Engineer: Let's begin with the surface that the binder covers. The target is a lectin from Actinomycetes, perhaps a single domain of it, and the binder is a 64-residue minibinder. What does that surface offer?

Target sequence: ATGQISGLGGKCVDVAAGGTANGTAVQLYDCNGTAAQQWSVGGDGTIRALGKCLDVASGGTANGTQVQLWDCNGSAAQQWATPAARDIVNPQADKCLDVTGGSAVNGARLQIWTCTGAANQKWTVTR

Starting binder sequence: QRYKLTKEQRKAVLKFFARHSPEMDYSDFRLLIKFYRGKISLEELKKKPFKDKKVREFVKKLKQ

Computed backbone of the complex, before any changes:
């Protein structure tokens, strides 16, 4: 199933400017129904939009590592678990998808960060 | 990481997460993450007091 992933401030996970280049920023943005906000949570552990994967930049594991759109490549940087607590977790890093700065502004970049349980790490996933 | 998982174990855990993590008790999820990251051994994992029956059954069947 494909649909929006919503979070802080009722806003959505969004591929910046609908770009498809590897490394395109993934951000929080007003939910707008566009293809840039249509995510498929795969049975293979990937989360896909625009034919590409949600990806932890450079396979990093540190707090603050940016999340981006990248060609699906089977790597651990593109593996996500979505436990009942509404976290979206990268198992390799043991870190959560996180709105940088905790503020629901359009364009706020998404990153991985130590799971805190805070609202900026809580997501409603369309399945 | 202290304990290295086999390729088969890594695949099994990731598949289990993809299929079952939305329904999984959070404490059970955290224990499987510790195993996945090599923080506890399979022997230690099998002794943990998992709350979810599906998780207990999955762990019981995991192979060395």
């Amino acid at each position: 199933a494909t649909g929006q992933i919503s979070g802080l401030g009722g806003k959505c996970v969004d591929v910046a400017a609908g770009g498809t280049a590897n490394g395109t920023a993934v951000q929080l943005y007003d939910c707008n129904g566009t293809a840039a906000q249509q995510w498929s949570v795969g049975g293979d552990g990937t989360i896909r939009a625009l034919g590409k994967c949600l990806d932890v930049a450079s396979g990093g594991t540190a707090n603050g590592t940016q999340v981006q759109l990248w060609d699906c490549n089977g790597s651990a940087a593109q593996q996500w678990a979505t436990p009942a607590a509404r976290d979206i977790v990268n198992p390799q890093a043991d870190k959560c998808l996180d709105v940088t700065g905790g503020s629901a502004v359009n364009g706020a970049r998404l990153q991985i960060w130590t799971c805190t349980g805070a609202a900026n790490q809580k997501w409603t996933v369309t399945r | 990481q202290r304990y290295k998982l086999t390729k088969e174990q890594r695949k099994a855990v990731l598949k289990f997460f993809a299929r079952h993590s939305p329904e999984m008790d959070y404490s059970d999820f955290r224990l499987l993450i510790k195993f996945y990251r090599g923080k506890i051994s399979l022997e230690e994992l099998k002794k943990k007091p998992f709350k979810d029956k599906k998780v207990r059954e999955f762990v019981k069947k995991l192979k060395q």

Analyst: It is a mixed patch, made mostly of loops with a few strand residues. The target's Ala81, Pro83, Val89 and Pro91 give it a greasy middle. Asp44, Asp87 and Asp94 add negative charge, Arg127 adds a positive one, and the backbone is open to hydrogen bonds at Thr82, Ala84 and Gln92. The binder lays two helices across it. Helix 1 brings Leu14, Phe17, Ala18, Ser21 and Pro22; helix 2 brings Tyr26, Phe29, Arg30, Ile33, Tyr36 and Arg37. Everything here, structures and outcomes alike, is computed; none of it has been measured.

Engineer: Step 1 is at the binder's Tyr36, on helix 2, whose ring rests against the target's Pro91. Hey, p.Tyr36Leu: good idea or bad idea for binding?

Analyst: Bad idea, says the model; predicted binding drops, and the parent stays as it is. Leu36 still meets Pro91, so the contact survives in name. The likely reason is that leucine is smaller and has no aromatic face to lay against the proline.

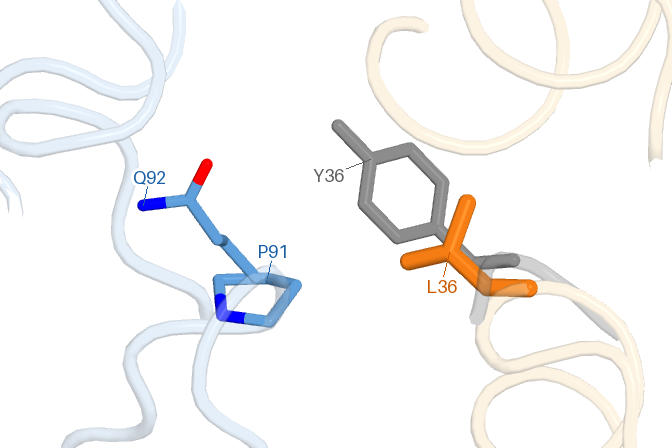
Close-up of p.Tyr36Leu beside the target's Pro91 and Gln92, with the old side chain in gray, the new one in orange and the target's residues in blue. Throughout, dashed lines are the polar contacts of just the one model drawn; a bond that most other predictions lack is treated as absent in the text.

Engineer: Step 2 combines p.Phe17Lys, p.Tyr26Pro and p.Arg37Lys. In the parent, Phe17 covers the target's Ala81 and Pro91. Tyr26 sits against Pro83 and Ala85 and hydrogen-bonds to Asp87. Arg37 bonds to the backbone of Gln92 and lies along Asp94. True or false: this variant is predicted to bind less tightly than the parent?

Analyst: True, and by a wide margin in the prediction. The parent is kept. The model can't place the altered complex with any confidence, so there are no new contacts to read. A charged lysine in a greasy spot and a proline within a helix are both plausible culprits, but the three changes can't be separated.

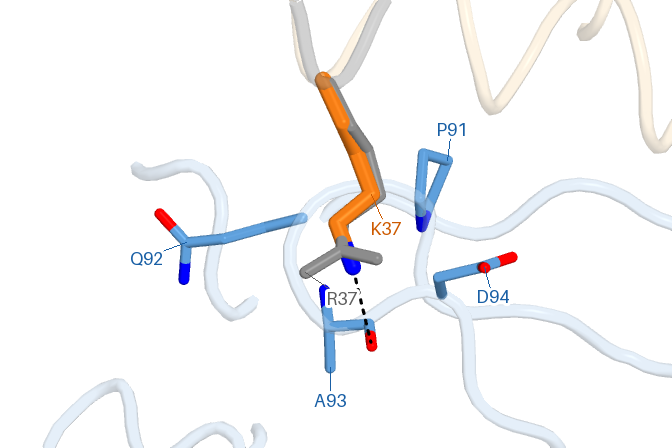
Close-up of p.Arg37Lys with the target's Pro91, Gln92, Ala93 and Asp94.

Engineer: Step 3 brings p.Leu14Met, p.Ala18Ile and p.Phe29Tyr together. Leu14 touches the target's Gln79 and Pro91, Ala18 fits against Gly43 and Asp44, and Phe29 reaches Ala81, Pro83 and Val89. Does this set impair predicted binding?

Analyst: Yes, severely, according to the model, so the parent is unchanged. Again the predicted complex is too uncertain to show what the new side chains do. The added bulk at position 18 may be a problem, but nothing in this step isolates it.

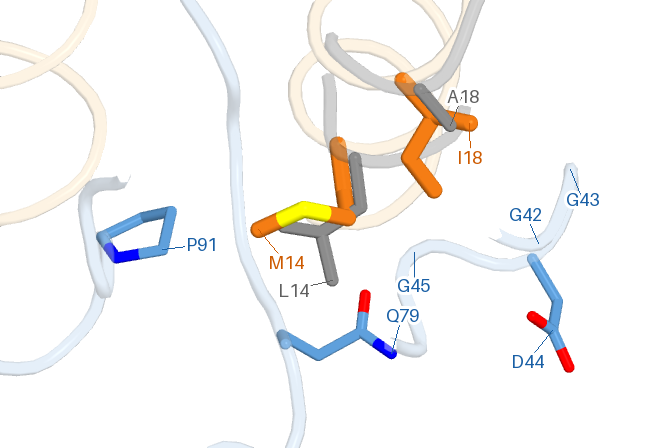
Close-up of p.Ala18Ile and p.Leu14Met with the target's Gly43, Asp44, Gln79 and Pro91.

Engineer: Step 4 returns to Tyr26, near the start of helix 2, with its contacts to the target's Pro83 and Ala85 and its hydrogen bond to Asp87. Would p.Tyr26Glu be expected to bind better or worse than the parent?

Analyst: Better than the parent, by a plain margin in the prediction. Glu26 is carried forward. The contacts don't explain it: the packing and the hydrogen bond are gone, and the new carboxylate sits near Asp87, which has the same charge. On contacts alone, one would expect a loss.

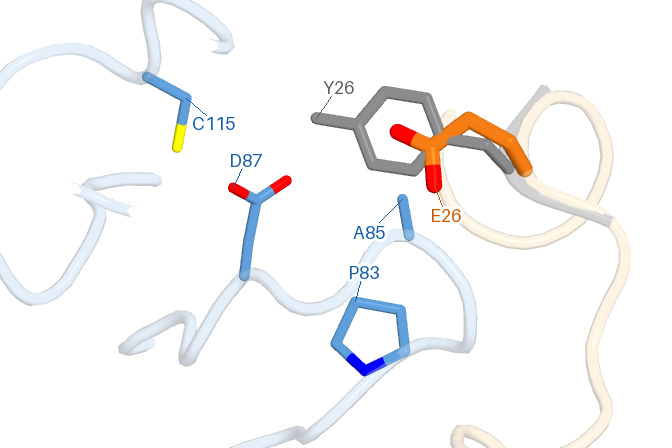
Close-up of p.Tyr26Glu near the target's Pro83, Ala85 and Asp87.

Engineer: Step 5 is on helix 1, at Lys15, which has no lasting contact with the target. Hey, p.Lys15Arg: good idea or bad?

Analyst: Neither, really; predicted binding holds steady, and the parent keeps its lysine. Arg15 finds no stable partner on the target either. One positive side chain replaces another away from the interface, so little change is reasonable.

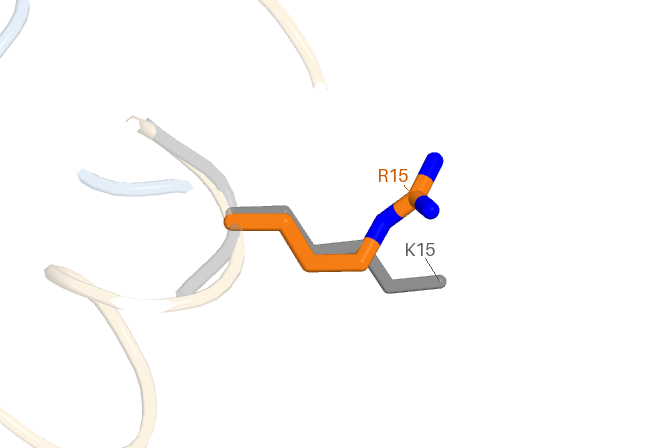
Close-up of p.Lys15Arg, with no target residue close enough to be drawn.

Engineer: Step 6 is p.Glu8Lys, earlier on helix 1. Glu8 has no steady contact with the target, but this change reverses its charge. True or false: the variant is predicted to bind less tightly than the parent?

Analyst: False; the two are predicted to bind about equally, and Glu8 stays. Lys8 is as detached from the target as Glu8 was, which probably explains why even a reversed charge makes no visible difference.

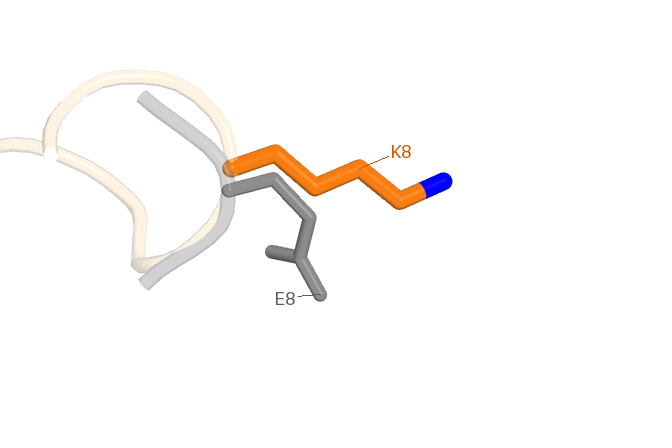
Close-up of p.Glu8Lys, with no target residue close enough to be drawn.

Engineer: Step 7 joins p.Pro22Lys, p.Glu26Arg and p.Phe29Tyr. Pro22, on helix 1, rests on the target's Arg127. Glu26 sits near Asp87, and Phe29 covers Ala81, Pro83 and Val89. Does the combination impair predicted binding?

Analyst: Yes, binding is predicted to suffer badly, and none of the three is kept. No reliable arrangement of the complex emerges. Arg26 would put a positive charge near Asp87, which looks attractive on paper, while Lys22 would bring one towards the like-charged Arg127. That second pairing may hurt, but the step can't assign blame.

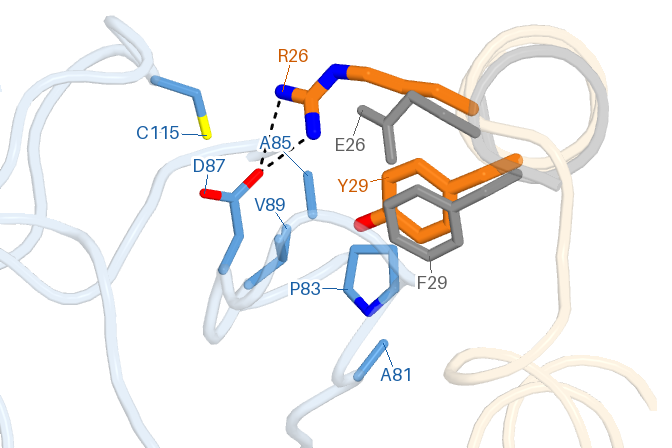
Close-up of p.Phe29Tyr and p.Glu26Arg with the target's Ala81, Pro83, Asp87 and Val89.

Engineer: Step 8 makes three changes at the edges: p.Arg2Lys, p.Arg19Ile and p.Gln64Asn. Arg2 and Gln64 lie in loops with no steady target contact, and Arg19, on helix 1, just grazes the target's Gly43. Would this variant be predicted to bind better or worse?

Analyst: Neither; it comes out about the same as the parent, which stays in place. Ile19 grazes Gly43 just as the arginine did, and the other two positions remain free of the target. With so little contact at stake, a flat prediction is unsurprising.

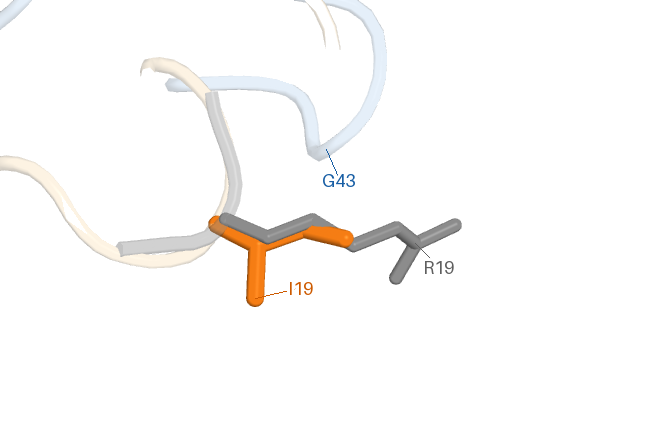
Close-up of p.Arg19Ile beside the target's Gly43.

Engineer: Step 9 takes p.Arg2Lys alone, in that loop with no lasting contact. Hey, good idea or bad idea for binding?

Analyst: Neither one; predicted affinity stays about where it was, and Arg2 remains. Lys2 also makes no steady contact with the target. The positive charge is preserved at a site that seems to play no direct part in the interface.

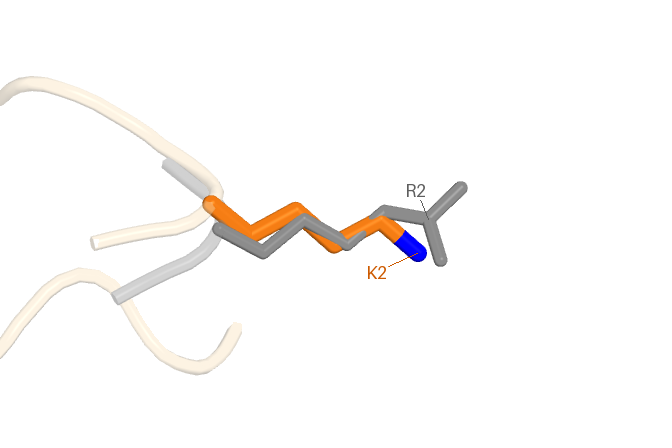
Close-up of p.Arg2Lys, with no target residue close enough to be drawn.

Engineer: Step 10 is p.Ala18Leu on its own. Ala18 is the small helix 1 residue set against the target's Gly43 and Asp44. True or false: the leucine variant is predicted to bind less tightly than the parent?

Analyst: True, with a large predicted loss, so Ala18 stays. The model no longer settles on a dependable complex. Size is the probable reason: leucine is much bulkier than alanine, and here no other change shares the blame. That makes the isoleucine of step 3 more suspect, though it was never tried alone.

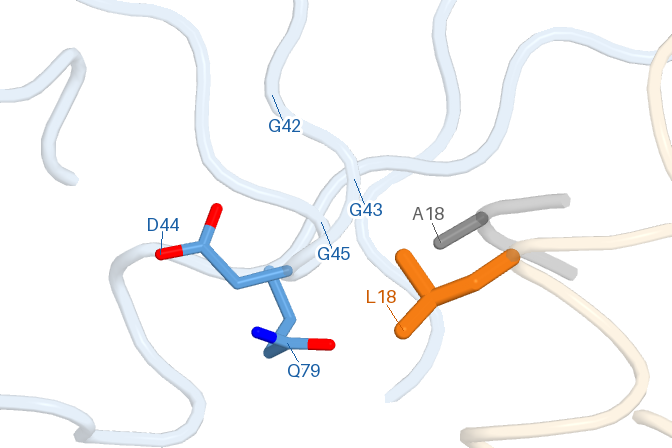
Close-up of p.Ala18Leu with the target's Gly42, Gly43, Asp44, Gly45 and Gln79.

Engineer: Step 11 combines p.Lys15Arg, p.Phe17Leu and p.Pro49Gly. Lys15 and the loop residue Pro49 have no steady target contact, while Phe17 covers the target's Ala81 and Pro91. Does this set impair predicted binding?

Analyst: No, predicted binding improves by a plain margin, and all three changes join Glu26 in the new parent. Leu17 keeps Pro91 but gives up Ala81, and Arg15 now brushes Gly43. Elsewhere, Arg19 settles on Gly43 and Ser21 gains contact with Pro83. Those gains may help. Arg15 was neutral alone in the earlier parent, but the credit can't be divided between Leu17, Gly49 and the combination.

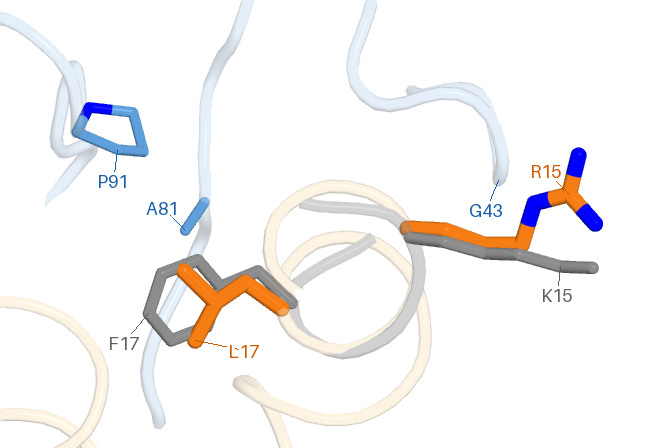
Close-up of p.Phe17Leu and p.Lys15Arg with the target's Gly43, Ala81 and Pro91.

Engineer: Step 12 is p.Arg37Phe. On helix 2, Arg37's side chain hydrogen-bonds to the backbone of the target's Gln92 and lies against Ala93 and Asp94. Would phenylalanine be predicted to bind better or worse?

Analyst: Far worse than the parent, in the model's estimate, so Arg37 remains. The new complex has no trustworthy placement. Phenylalanine can offer neither a side-chain hydrogen bond nor a positive charge for Asp94, which likely accounts for much of the loss.

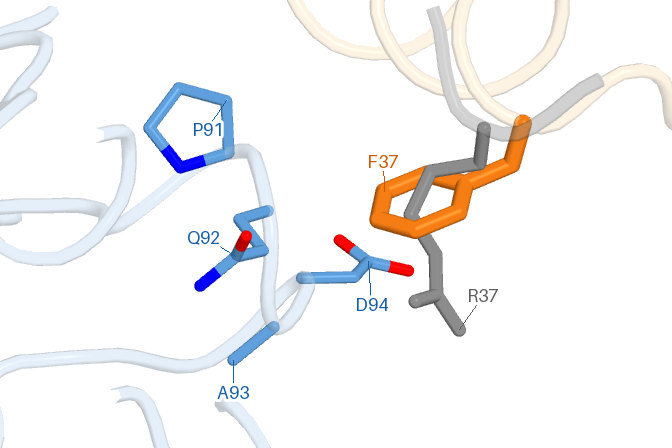
Close-up of p.Arg37Phe with the target's Pro91, Gln92, Ala93 and Asp94.

Engineer: Step 13 groups p.Leu17Tyr, p.Pro22Thr and p.Glu26Phe. Leu17 touches the target's Pro91, Pro22 rests on Arg127, and Glu26 lies near Asp87. Hey, good idea or bad?

Analyst: Bad idea; predicted binding falls steeply, and the parent is untouched. The interface can't be modelled with confidence, so the contacts give no explanation, and the three changes can't be told apart.

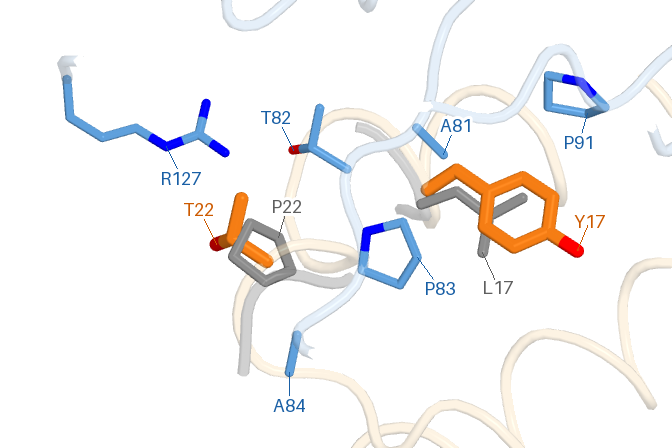
Close-up of p.Pro22Thr and p.Leu17Tyr with the target's Thr82, Pro83, Pro91 and Arg127.

Engineer: Step 14 is p.Ile33Phe, in the middle of helix 2, where Ile33 meets the target's Pro91 and Asp94. True or false: the variant is predicted to bind less tightly than the parent?

Analyst: True, it is predicted to bind less tightly, and Ile33 is retained. Phe33 keeps both contacts and adds Val89, yet the binder's own Phe29 loses its hold on Val89. The larger ring probably takes a neighbour's place instead of filling an empty one.

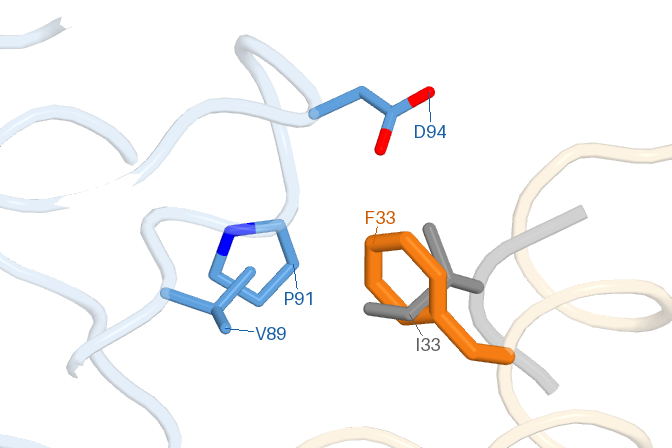
Close-up of p.Ile33Phe with the target's Val89, Pro91 and Asp94.

Engineer: Step 15 is p.Arg19Lys on helix 1, where Arg19 now rests on the target's Gly43. Does it impair predicted binding?

Analyst: No, binding is predicted to stay about level, and the arginine is kept. Lys19 only skims Gly43. Losing that much contact without a penalty suggests that this spot carries little weight.

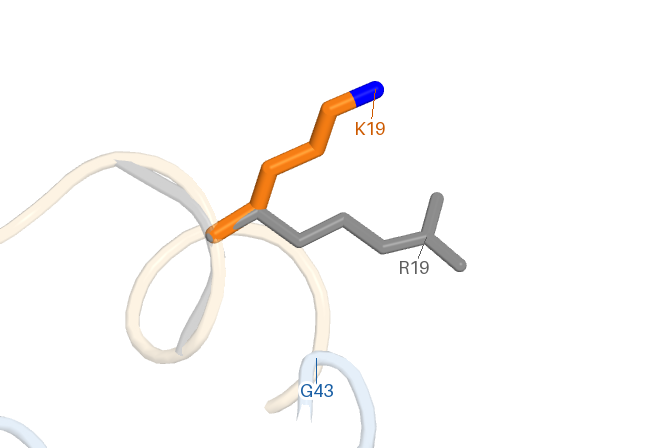
Close-up of p.Arg19Lys beside the target's Gly43.

Engineer: Step 16 combines p.Leu14Lys, p.Glu26Gln and p.Arg37Ala. Leu14 touches the target's Gln79 and Pro91, Glu26 is near Asp87, and Arg37 holds the Gln92 backbone and lies on Ala93 and Asp94. Better or worse than the parent, by prediction?

Analyst: Much worse, the model predicts, and the parent stands. Lys14 keeps Gln79 but loses Pro91, Gln26 only skims its neighbours, and Ala37 has lost the hydrogen bond. The binder's Lys39 forms a salt bridge with Asp94, but Ser21 loses its backbone hydrogen bond with Ala84. Alanine is too short and nonpolar to do arginine's job, a likely factor among three.

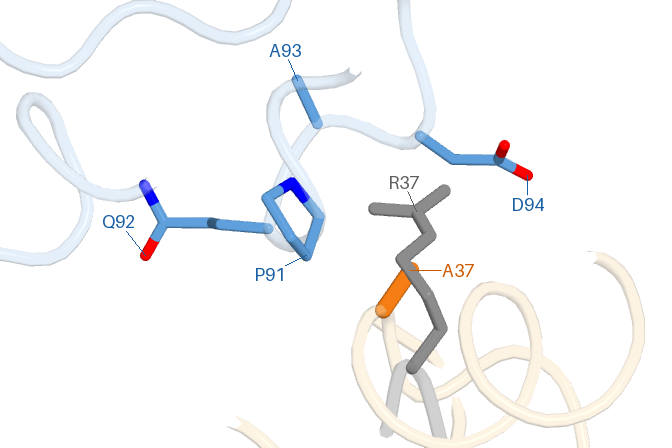
Close-up of p.Arg37Ala with the target's Pro91, Gln92, Ala93 and Asp94.

Engineer: Step 17 is p.Ser21Gly. On helix 1, Ser21's side chain bonds to the backbone of the target's Thr82 and touches Pro83, while its own backbone bonds to that of Ala84. Hey, good idea or bad idea?

Analyst: Bad idea; affinity is predicted to drop, so the serine stays. Gly21 keeps the backbone bond with Ala84 but loses the other two contacts. Glycine has no side chain to supply them, which is the probable cause.

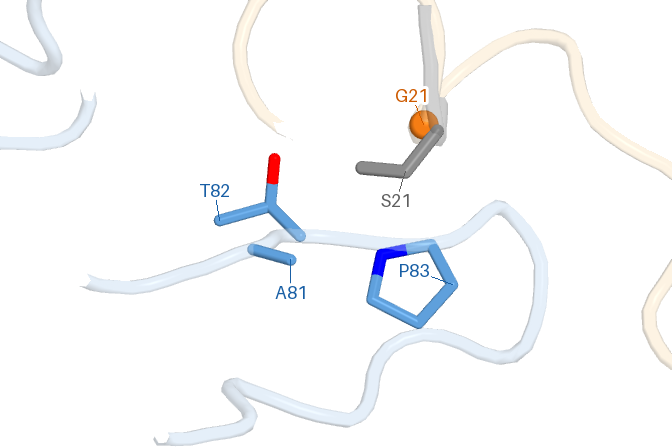
Close-up of p.Ser21Gly with the target's Ala81, Thr82 and Pro83.

Engineer: Step 18 places three tyrosines: p.Leu14Tyr, p.Glu26Tyr and p.Phe29Tyr. Leu14 meets the target's Gln79 and Pro91, Glu26 is near Asp87, and Phe29 spans Ala81, Pro83 and Val89. True or false: this variant is predicted to bind less tightly than the parent?

Analyst: True, it is predicted to bind less tightly, and the parent holds. Tyr14 keeps only Gln79, while Tyr26 and Tyr29 both crowd onto Pro83. Arg37 gains a salt bridge with Asp94, but Ser21 loses its backbone bond with Ala84. The lost greasy contacts probably outweigh the polar gains, though no single tyrosine can be blamed.

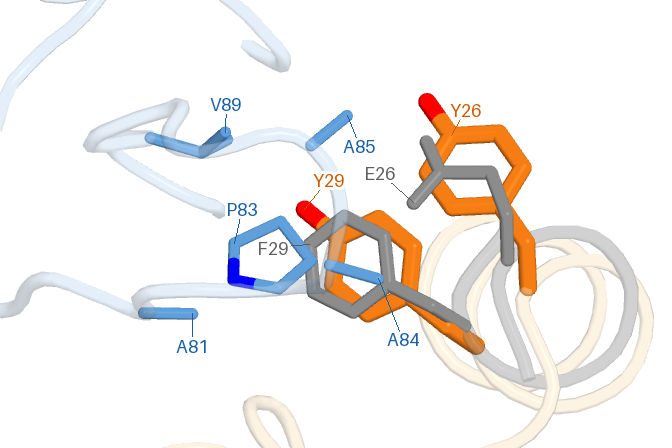
Close-up of p.Phe29Tyr and p.Glu26Tyr with the target's Ala81, Pro83, Ala85 and Val89.

Engineer: So which design is the overall best, and how does it differ from the start?

Analyst: It is the parent set at step 11, carrying p.Lys15Arg, p.Phe17Leu, p.Tyr26Glu and p.Pro49Gly. It is predicted to bind far better than the starting design, with a confidently modelled interface.

Final binder sequence: QRYKLTKEQRKAVLRFLARHSPEMDESDFRLLIKFYRGKISLEELKKKGFKDKKVREFVKKLKQ

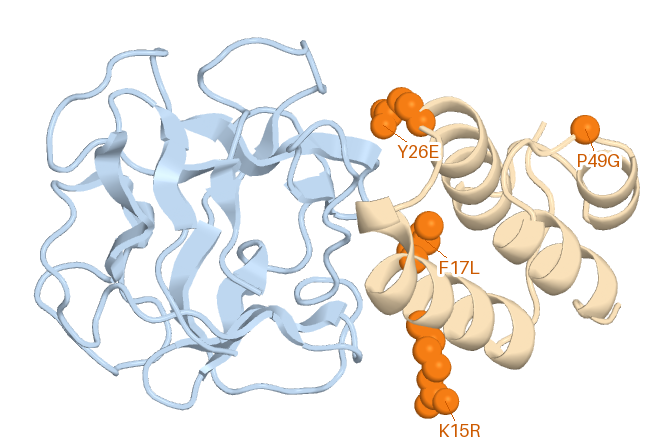
The whole final complex, with the target in pale blue, the binder in pale orange and the side chains that differ from the start as orange spheres.

Engineer: What, then, does this target want from a binder?

Analyst: The predictions favor a long, positively charged arginine at position 37, reaching the target's Gln92 backbone and Asp94. Phenylalanine alone costs a great deal there, and lysine and alanine both appear in sets that fail badly. They favor a small residue at 18, beside Gly43 and Asp44, and serine at 21 for the Thr82 backbone and Pro83. Against Pro91, they favor tyrosine at 36 and isoleucine at 33; a smaller side chain at the first or a larger one at the second is predicted to weaken binding.

Engineer: And the less certain positions?

Analyst: Glutamate at 26 beats tyrosine when tried alone, for reasons the contacts don't reveal. Leucine at 17 arrived in a favorable set, so its own share is unknown. Leu14, Pro22 and Phe29 are best left alone for now: every set that changed them lost, but none was tested singly. Positions 2, 8, 15 and 19 tolerate change in the predictions, so they are poor places to look for large gains. Above all, avoid bulk beside Gly43 and avoid giving up Arg37, and don't judge a change by its number of contacts alone.